# Side-chain swaps in a minibinder against methylmalonyl-CoA epimerase

The starting design was a 72-residue minibinder that rested its second helix, the following loop and part of its third helix against methylmalonyl-CoA epimerase from unclassified Gammaproteobacteria. All structures and binding changes described here were computed, not measured.

Target: MKPSFPGVFQYAYFVDNIEQAATQFSTLLGAGPFFVAKHHKTEQFWYRNEPIEADVSYAFAYAGDAQIQLIEQHDETPSIYRDMFAPGTFGLHHVARLVEDYASAKGELSSAGFELACELHADGVWAAYFDTRSAIHCYTEVHSISDNILATFDRWRTANRDFEPGQSALFGTSRSN

Starting design: MDEEEKELAKKIAKVLAKELEELLEKEDDPEVKAAIIYVLDFLYNIINGYSSPLVDYEDVIEGLEIVIKKLE

Structure prediction before any mutation:
Amino acid sequence: MKPSFPGVFQYAYFVDNIEQAATQFSTLLGAGPFFVAKHHKTEQFWYRNEPIEADVSYAFAYAGDAQIQLIEQHDETPSIYRDMFAPGTFGLHHVARLVEDYASAKGELSSAGFELACELHADGVWAAYFDTRSAIHCYTEVHSISDNILATFDRWRTANRDFEPGQSALFGTSRSN
Amino acid sequence: MDEEEKELAKKIAKVLAKELEELLEKEDDPEVKAAIIYVLDFLYNIINGYSSPLVDYEDVIEGLEIVIKKLE
């Protein structure tokens, strides 16, 4: 008897300002604390088969069992965010699944006719972003698993259990650069 | 960093991570917990040999200072 399917674990939003968005998600959804990776760099990155990596910052928090990702792009480099959102517009960009068999999960989406728009390797894990806008109105990320990333996500999720709106919602943002 | 320096950094990170995990289990203040988690994420990247996406050393130092102040 096995529960046997990876569900959606992350909801990722393209935003104009991470600090402001984190406050809104904290107030409205109880998301927090947010852990920020400013000007994120990957080990390997491809945008539509080119080694083109936009200058983005991320912030991650849990709201209960749902991981919220906030994404801010600092430059005009082509990206899956700029592909979806016109200048000055923002919103839900993708949902993500944790998958045990990364190659198989990618193959399922490719076989269903969706384009692999972006892929990256960082922190011992892989993530692939498929353009599923025609079907579900957002991108779909498949994210590989490692013991380290699962432990990291569990620490973030556990931090949300005692989080209350009005407490510090951000860490790592006040001293950028 | 040569291989001897990398191995020393991993050993130091493992010792610190163990102590911070124990502190995290006992801590009730959400700000201190977040600081501990931020530093732990950094230490585990060192232990695993990954390129760290959290490379702002000022933020790591700030996290450590919050933890140290709590222990006083």

Along binder helix 2, Ala34, Ala35, Ile37 and Tyr38 covered a nonpolar patch formed by the target's Pro33, Phe35 and Phe171. Binder Lys33 and Asp41 made salt bridges to target Asp162 and Arg155, respectively. In the binder's loop, Tyr50 and Pro53 lay against target Asp123, while Asp59 of helix 3 paired with target Lys38. Each mutant was built on and compared with the baseline, the best design up to that point.

## Helix 2

L40E, assessed against the target, gave a predicted loss in affinity. Binder Leu40 had only grazed target Arg155, and glutamate lay against it without forming a salt bridge. Leucine may have mattered more for supporting the binder's own fold.

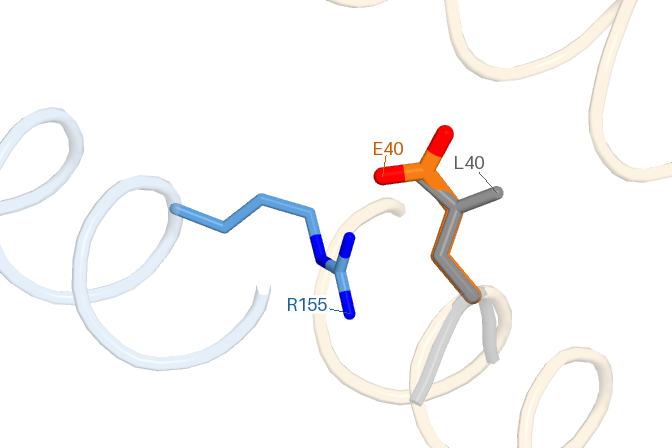
L40E beside target Arg155, with the old side chain in gray, the new one in orange and the target in blue. Each close-up shows one of several predicted models, with close polar atoms joined by dashes; some don't hold up in repeat predictions, and the text doesn't count them.

Where I37Q was made, modelled affinity fell sharply. Binder Ile37 had nestled against target Phe35 and Arg155, whereas the mutant could not be placed reliably. A polar amide was probably a poor substitute for branched hydrocarbon beside an aromatic ring.

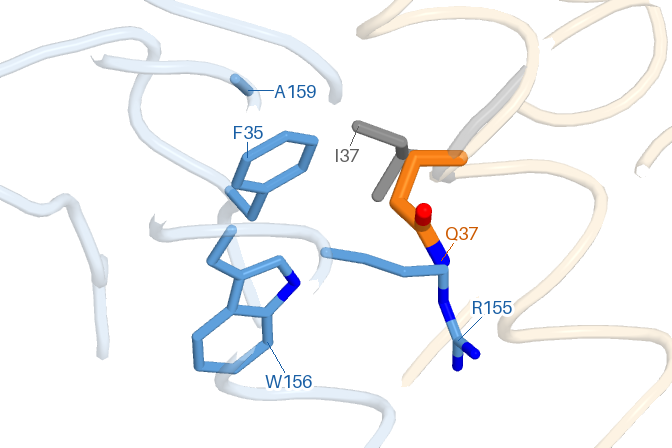
I37Q laid onto the earlier design's pose, with target Phe35, Arg155, Trp156 and Ala159.

The A34F mutant showed better predicted binding. Alanine had touched target Pro33 and Phe35; phenylalanine kept the first and reached target Ala159, Asp162 and Phe163. Binder Tyr38 also gained contact with target Phe35 and a hydrogen bond to the backbone of target Val36. The ring apparently filled space that a methyl group had left empty, and A34F entered the baseline.

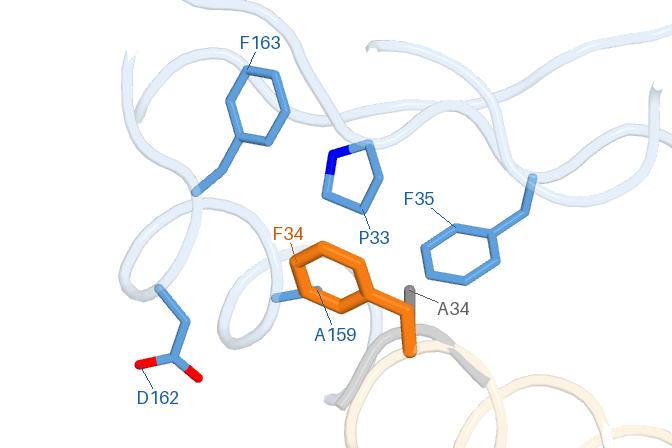
A34F with target Pro33, Phe35, Ala159, Asp162 and Phe163.

## The loop and its flanking helices

The computed consequence of L54M+E58A was roughly preserved binding. Methionine, similarly nonpolar, retained leucine's contacts with target Phe60, Asp123 and Trp156 while exchanging target His40 for Ala37. Alanine gave up the salt bridge from binder Glu58 to target Arg175. Either both swaps mattered little or their effects cancelled, and neither was kept.

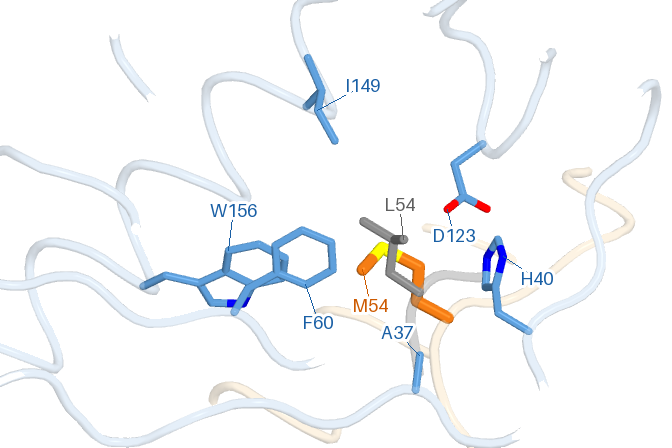
L54M with target Ala37, His40, Phe60, Asp123 and Trp156.

P53K brought no appreciable change in predicted affinity and was set aside. Proline's backbone had hydrogen-bonded to target His40. Lysine instead leaned on target His40 and Lys41, while binder Leu54 lost touch with target Asp123, apparently an even trade.

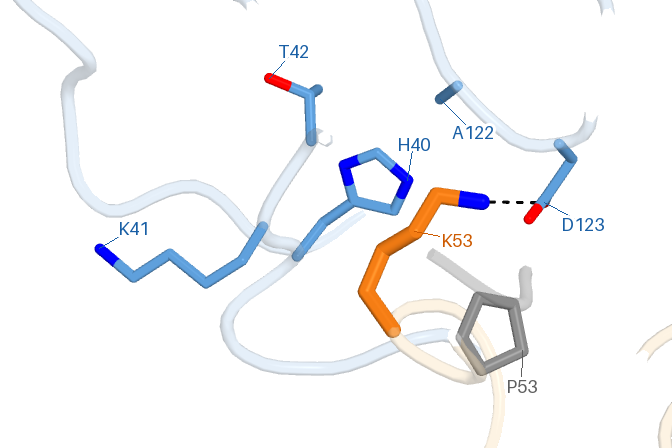
P53K near target His40, Lys41 and Asp123.

With Y38M, modelled affinity held about level. Methionine still met target Phe171 but lacked tyrosine's contact with target Phe35 and its hydrogen bond to target Val36. A new hydrogen bond from binder Asp59 to the backbone of target Ser174 may have compensated. The baseline retained tyrosine.

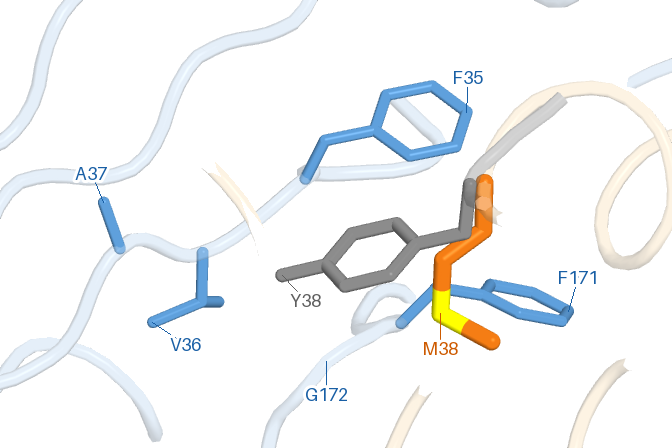
Y38M with target Phe35, Val36 and Phe171.

The L40F mutant showed much poorer predicted binding. Leucine had sat at the fringe of target Arg155, and with phenylalanine no dependable arrangement of the complex emerged. Since both a charged and a bulkier replacement had fared worse, binder position 40 seemed to suit a moderately sized aliphatic group, although target contacts did not explain why.

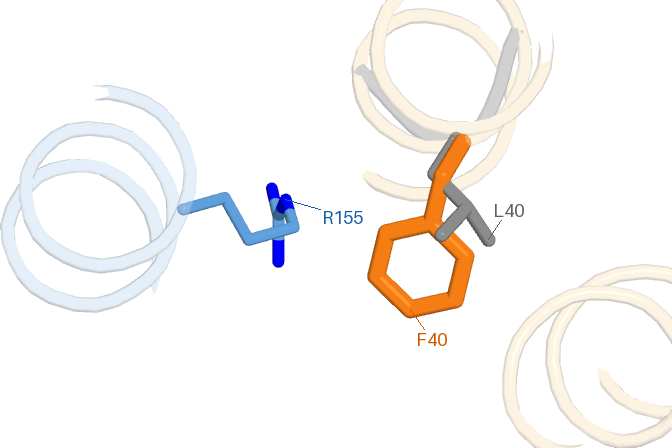
L40F beside target Arg155.

The expected result of L54Q was essentially preserved binding. Leucine had contacted target His40, Phe60, Asp123 and Trp156, whereas glutamine rested on target His39, and binder Tyr38 lost its hydrogen bond to target Val36. The contacts did not account for this tolerance. Leucine stayed in the baseline.

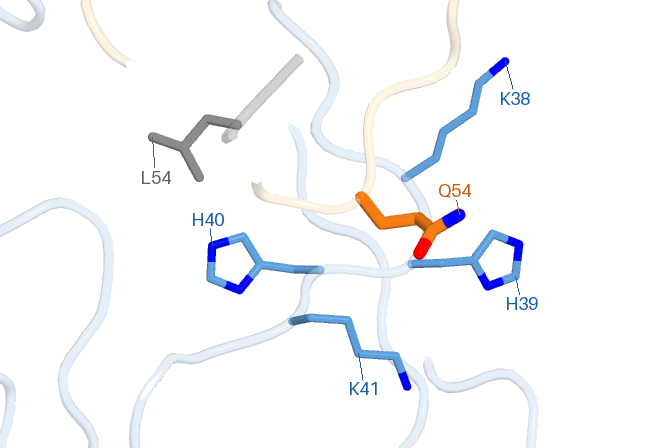
L54Q, with the old binder laid onto the new pose, near target Lys38, His39, His40 and Lys41.

K33H produced a loss in computed affinity. Lysine had lain along target Asp162 and formed a salt bridge with it. Histidine, shorter and mostly uncharged at neutral pH, made no lasting target contact, and binder Phe34 parted from target Phe163. Reach and positive charge probably both counted here.

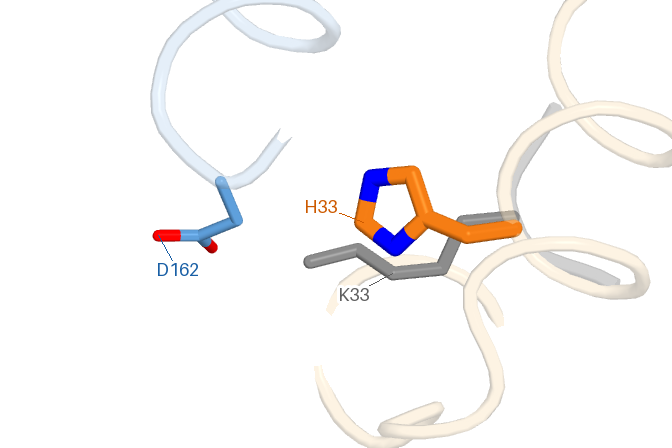
K33H beside target Asp162.

Where P53S was made, predicted affinity climbed. In place of proline's backbone hydrogen bond to target His40, serine hydrogen-bonded to both His40 and Asp123 of the target, and engaged the latter through its backbone too. Because lysine had brought no gain, the benefit probably came from the small hydroxyl side chain rather than merely from removing proline. P53S joined A34F in the baseline.

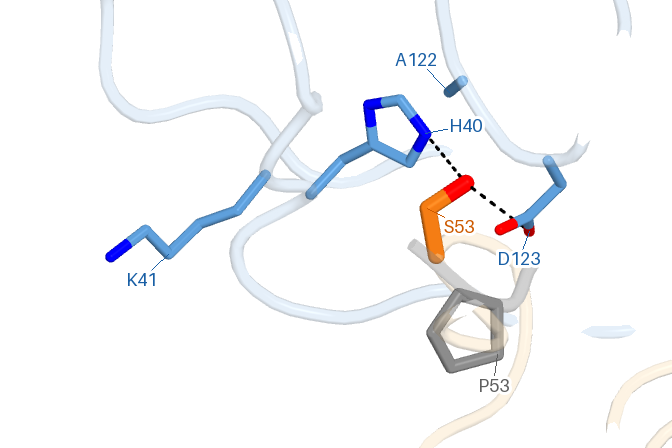
P53S with target His40, Lys41, Ala122 and Asp123.

## Around target Asn148, Asp162 and Phe171

The Y50K+E62H mutant showed far poorer modelled binding. Binder Tyr50 had spanned target Asp123, Gly124 and Asn148, but lysine kept only the glycine contact. At binder position 62, glutamate had brushed target Phe171 and Gly172, and histidine merely brushed the former. Losing the broad tyrosine ring was a plausible cause, but the two swaps were not separated.

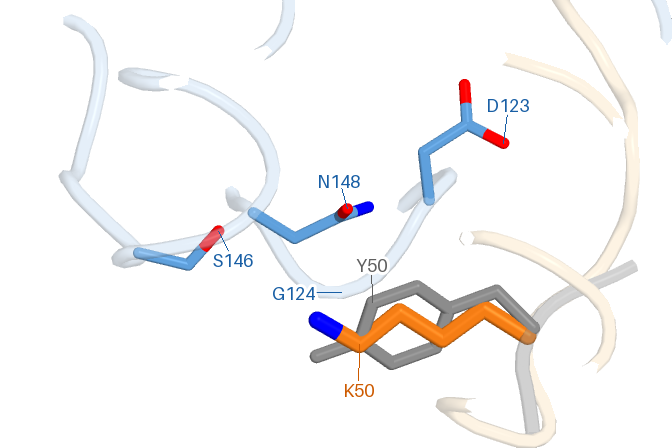
Y50K with target Asp123, Gly124, Ser146 and Asn148.

The predicted consequence of K33Q+E58V was greatly weakened binding. Neutral glutamine scarcely reached target Asp162, and lysine's salt bridge vanished. Valine settled against target Arg175, where binder Glu58 had made no persistent contact in this baseline. Binder Asn45 also lost its hydrogen bond to target Asn148. The result agreed with K33H in suggesting a need for the salt bridge, though valine, which favors helices poorly, could have contributed.

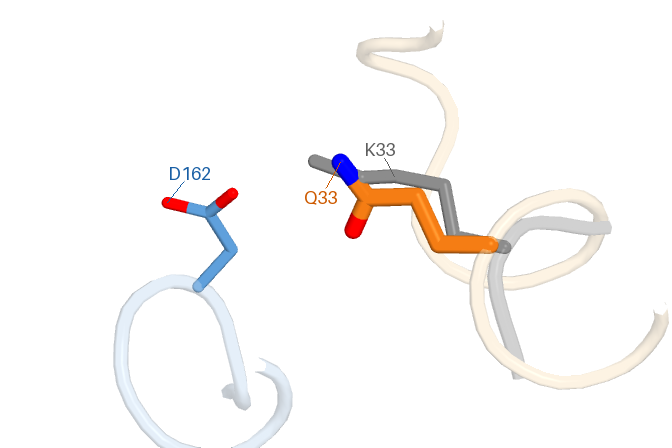
K33Q beside target Asp162.

Y50F registered a loss in predicted affinity. Without its hydroxyl, the ring still covered target Asp123 and Gly124 but no longer met target Asn148. Hydrogen bonds from binder Asn45 to target Asn148, and from the backbone of binder Ser51 to target Asp123, also disappeared. The hydroxyl may have helped to align this polar cluster.

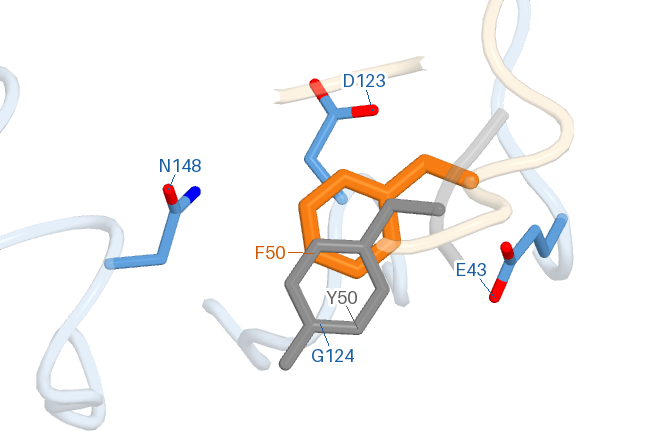
Y50F with target Glu43, Asp123, Gly124 and Asn148.

With E62Y+E72Q, computed affinity rose. Binder Tyr62 lay against target Phe171 and Gly172, which glutamate had only skimmed, while binder position 72 made no sustained target contact before or after. Binder Phe34 exchanged target Leu170 and Phe171 for target Ala159 and Asp162. New aromatic packing offered one explanation, but both swaps also removed negative charge, and neither was tested alone. Both passed into the baseline.

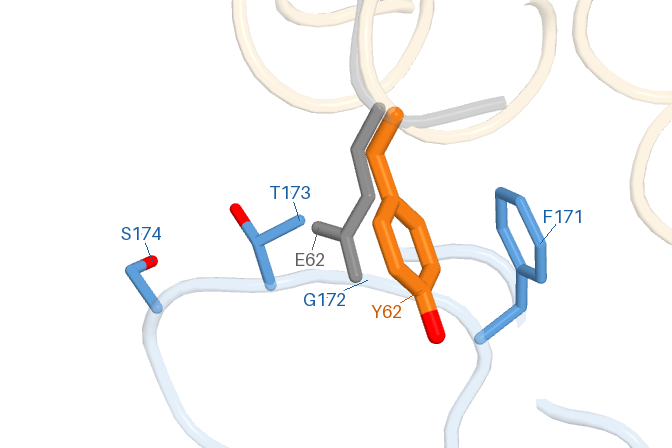
E62Y with target Phe171, Gly172, Thr173 and Ser174.

The L40M+N45D mutant showed much poorer predicted binding. Methionine kept leucine's contact with target Arg155, but aspartate lost the hydrogen bond that binder Asn45 had made to target Asn148. Binder Asn48 and Tyr50 also ceased to pack against that residue. Aspartate lacks the amide's hydrogen-bond donor and may have unsettled the cluster, yet binder position 40 had already proved sensitive, so either swap could have been responsible.

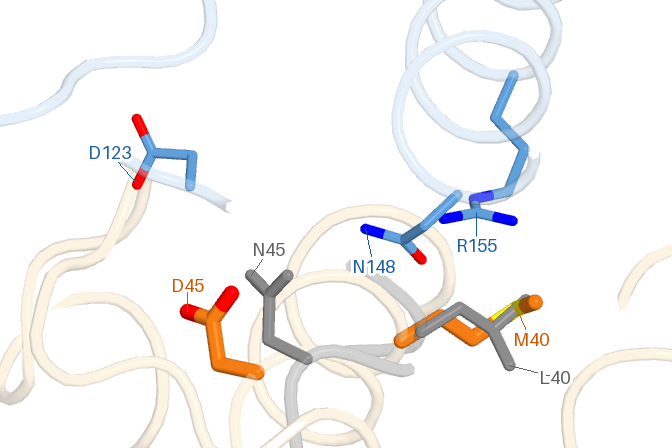
L40M+N45D with target Asp123, Asn148 and Arg155.

## The whole interface

The best design overall carried A34F+P53S+E62Y+E72Q. It was predicted to bind far better than the starting design, and its interface was modelled with confidence.

Final design: MDEEEKELAKKIAKVLAKELEELLEKEDDPEVKFAIIYVLDFLYNIINGYSSSLVDYEDVIYGLEIVIKKLQ

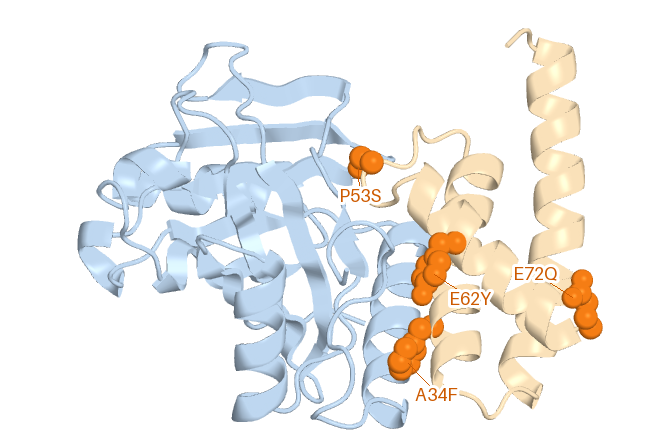
The final complex, with the target in pale blue, the binder in pale orange and the side chains that differ from the start as orange spheres.

On binder helix 2, the predictions favored a large aromatic residue at position 34 and a branched nonpolar one at 37, covering target Phe35 and Ala159. These were flanked by a long, positive side chain at binder position 33, paired with target Asp162, and by leucine at binder position 40. Binder Asp41 paired with target Arg155 in both the starting and final designs but was never varied.

Around target His40, Asp123 and Asn148, the predictions favored neutral polar groups on the binder: serine at 53, tyrosine at 50 and, less certainly, asparagine at 45. Tyrosine at binder position 62 appeared to suit target Phe171 and Gly172, with the caveat that it arrived alongside E72Q. Binder positions 38 and 54 tolerated the replacements tried. The changes to avoid in the binder, by these predictions, were removing the charge at 33, making 37 polar, putting charge or bulk at 40 and stripping the hydroxyl from Tyr50.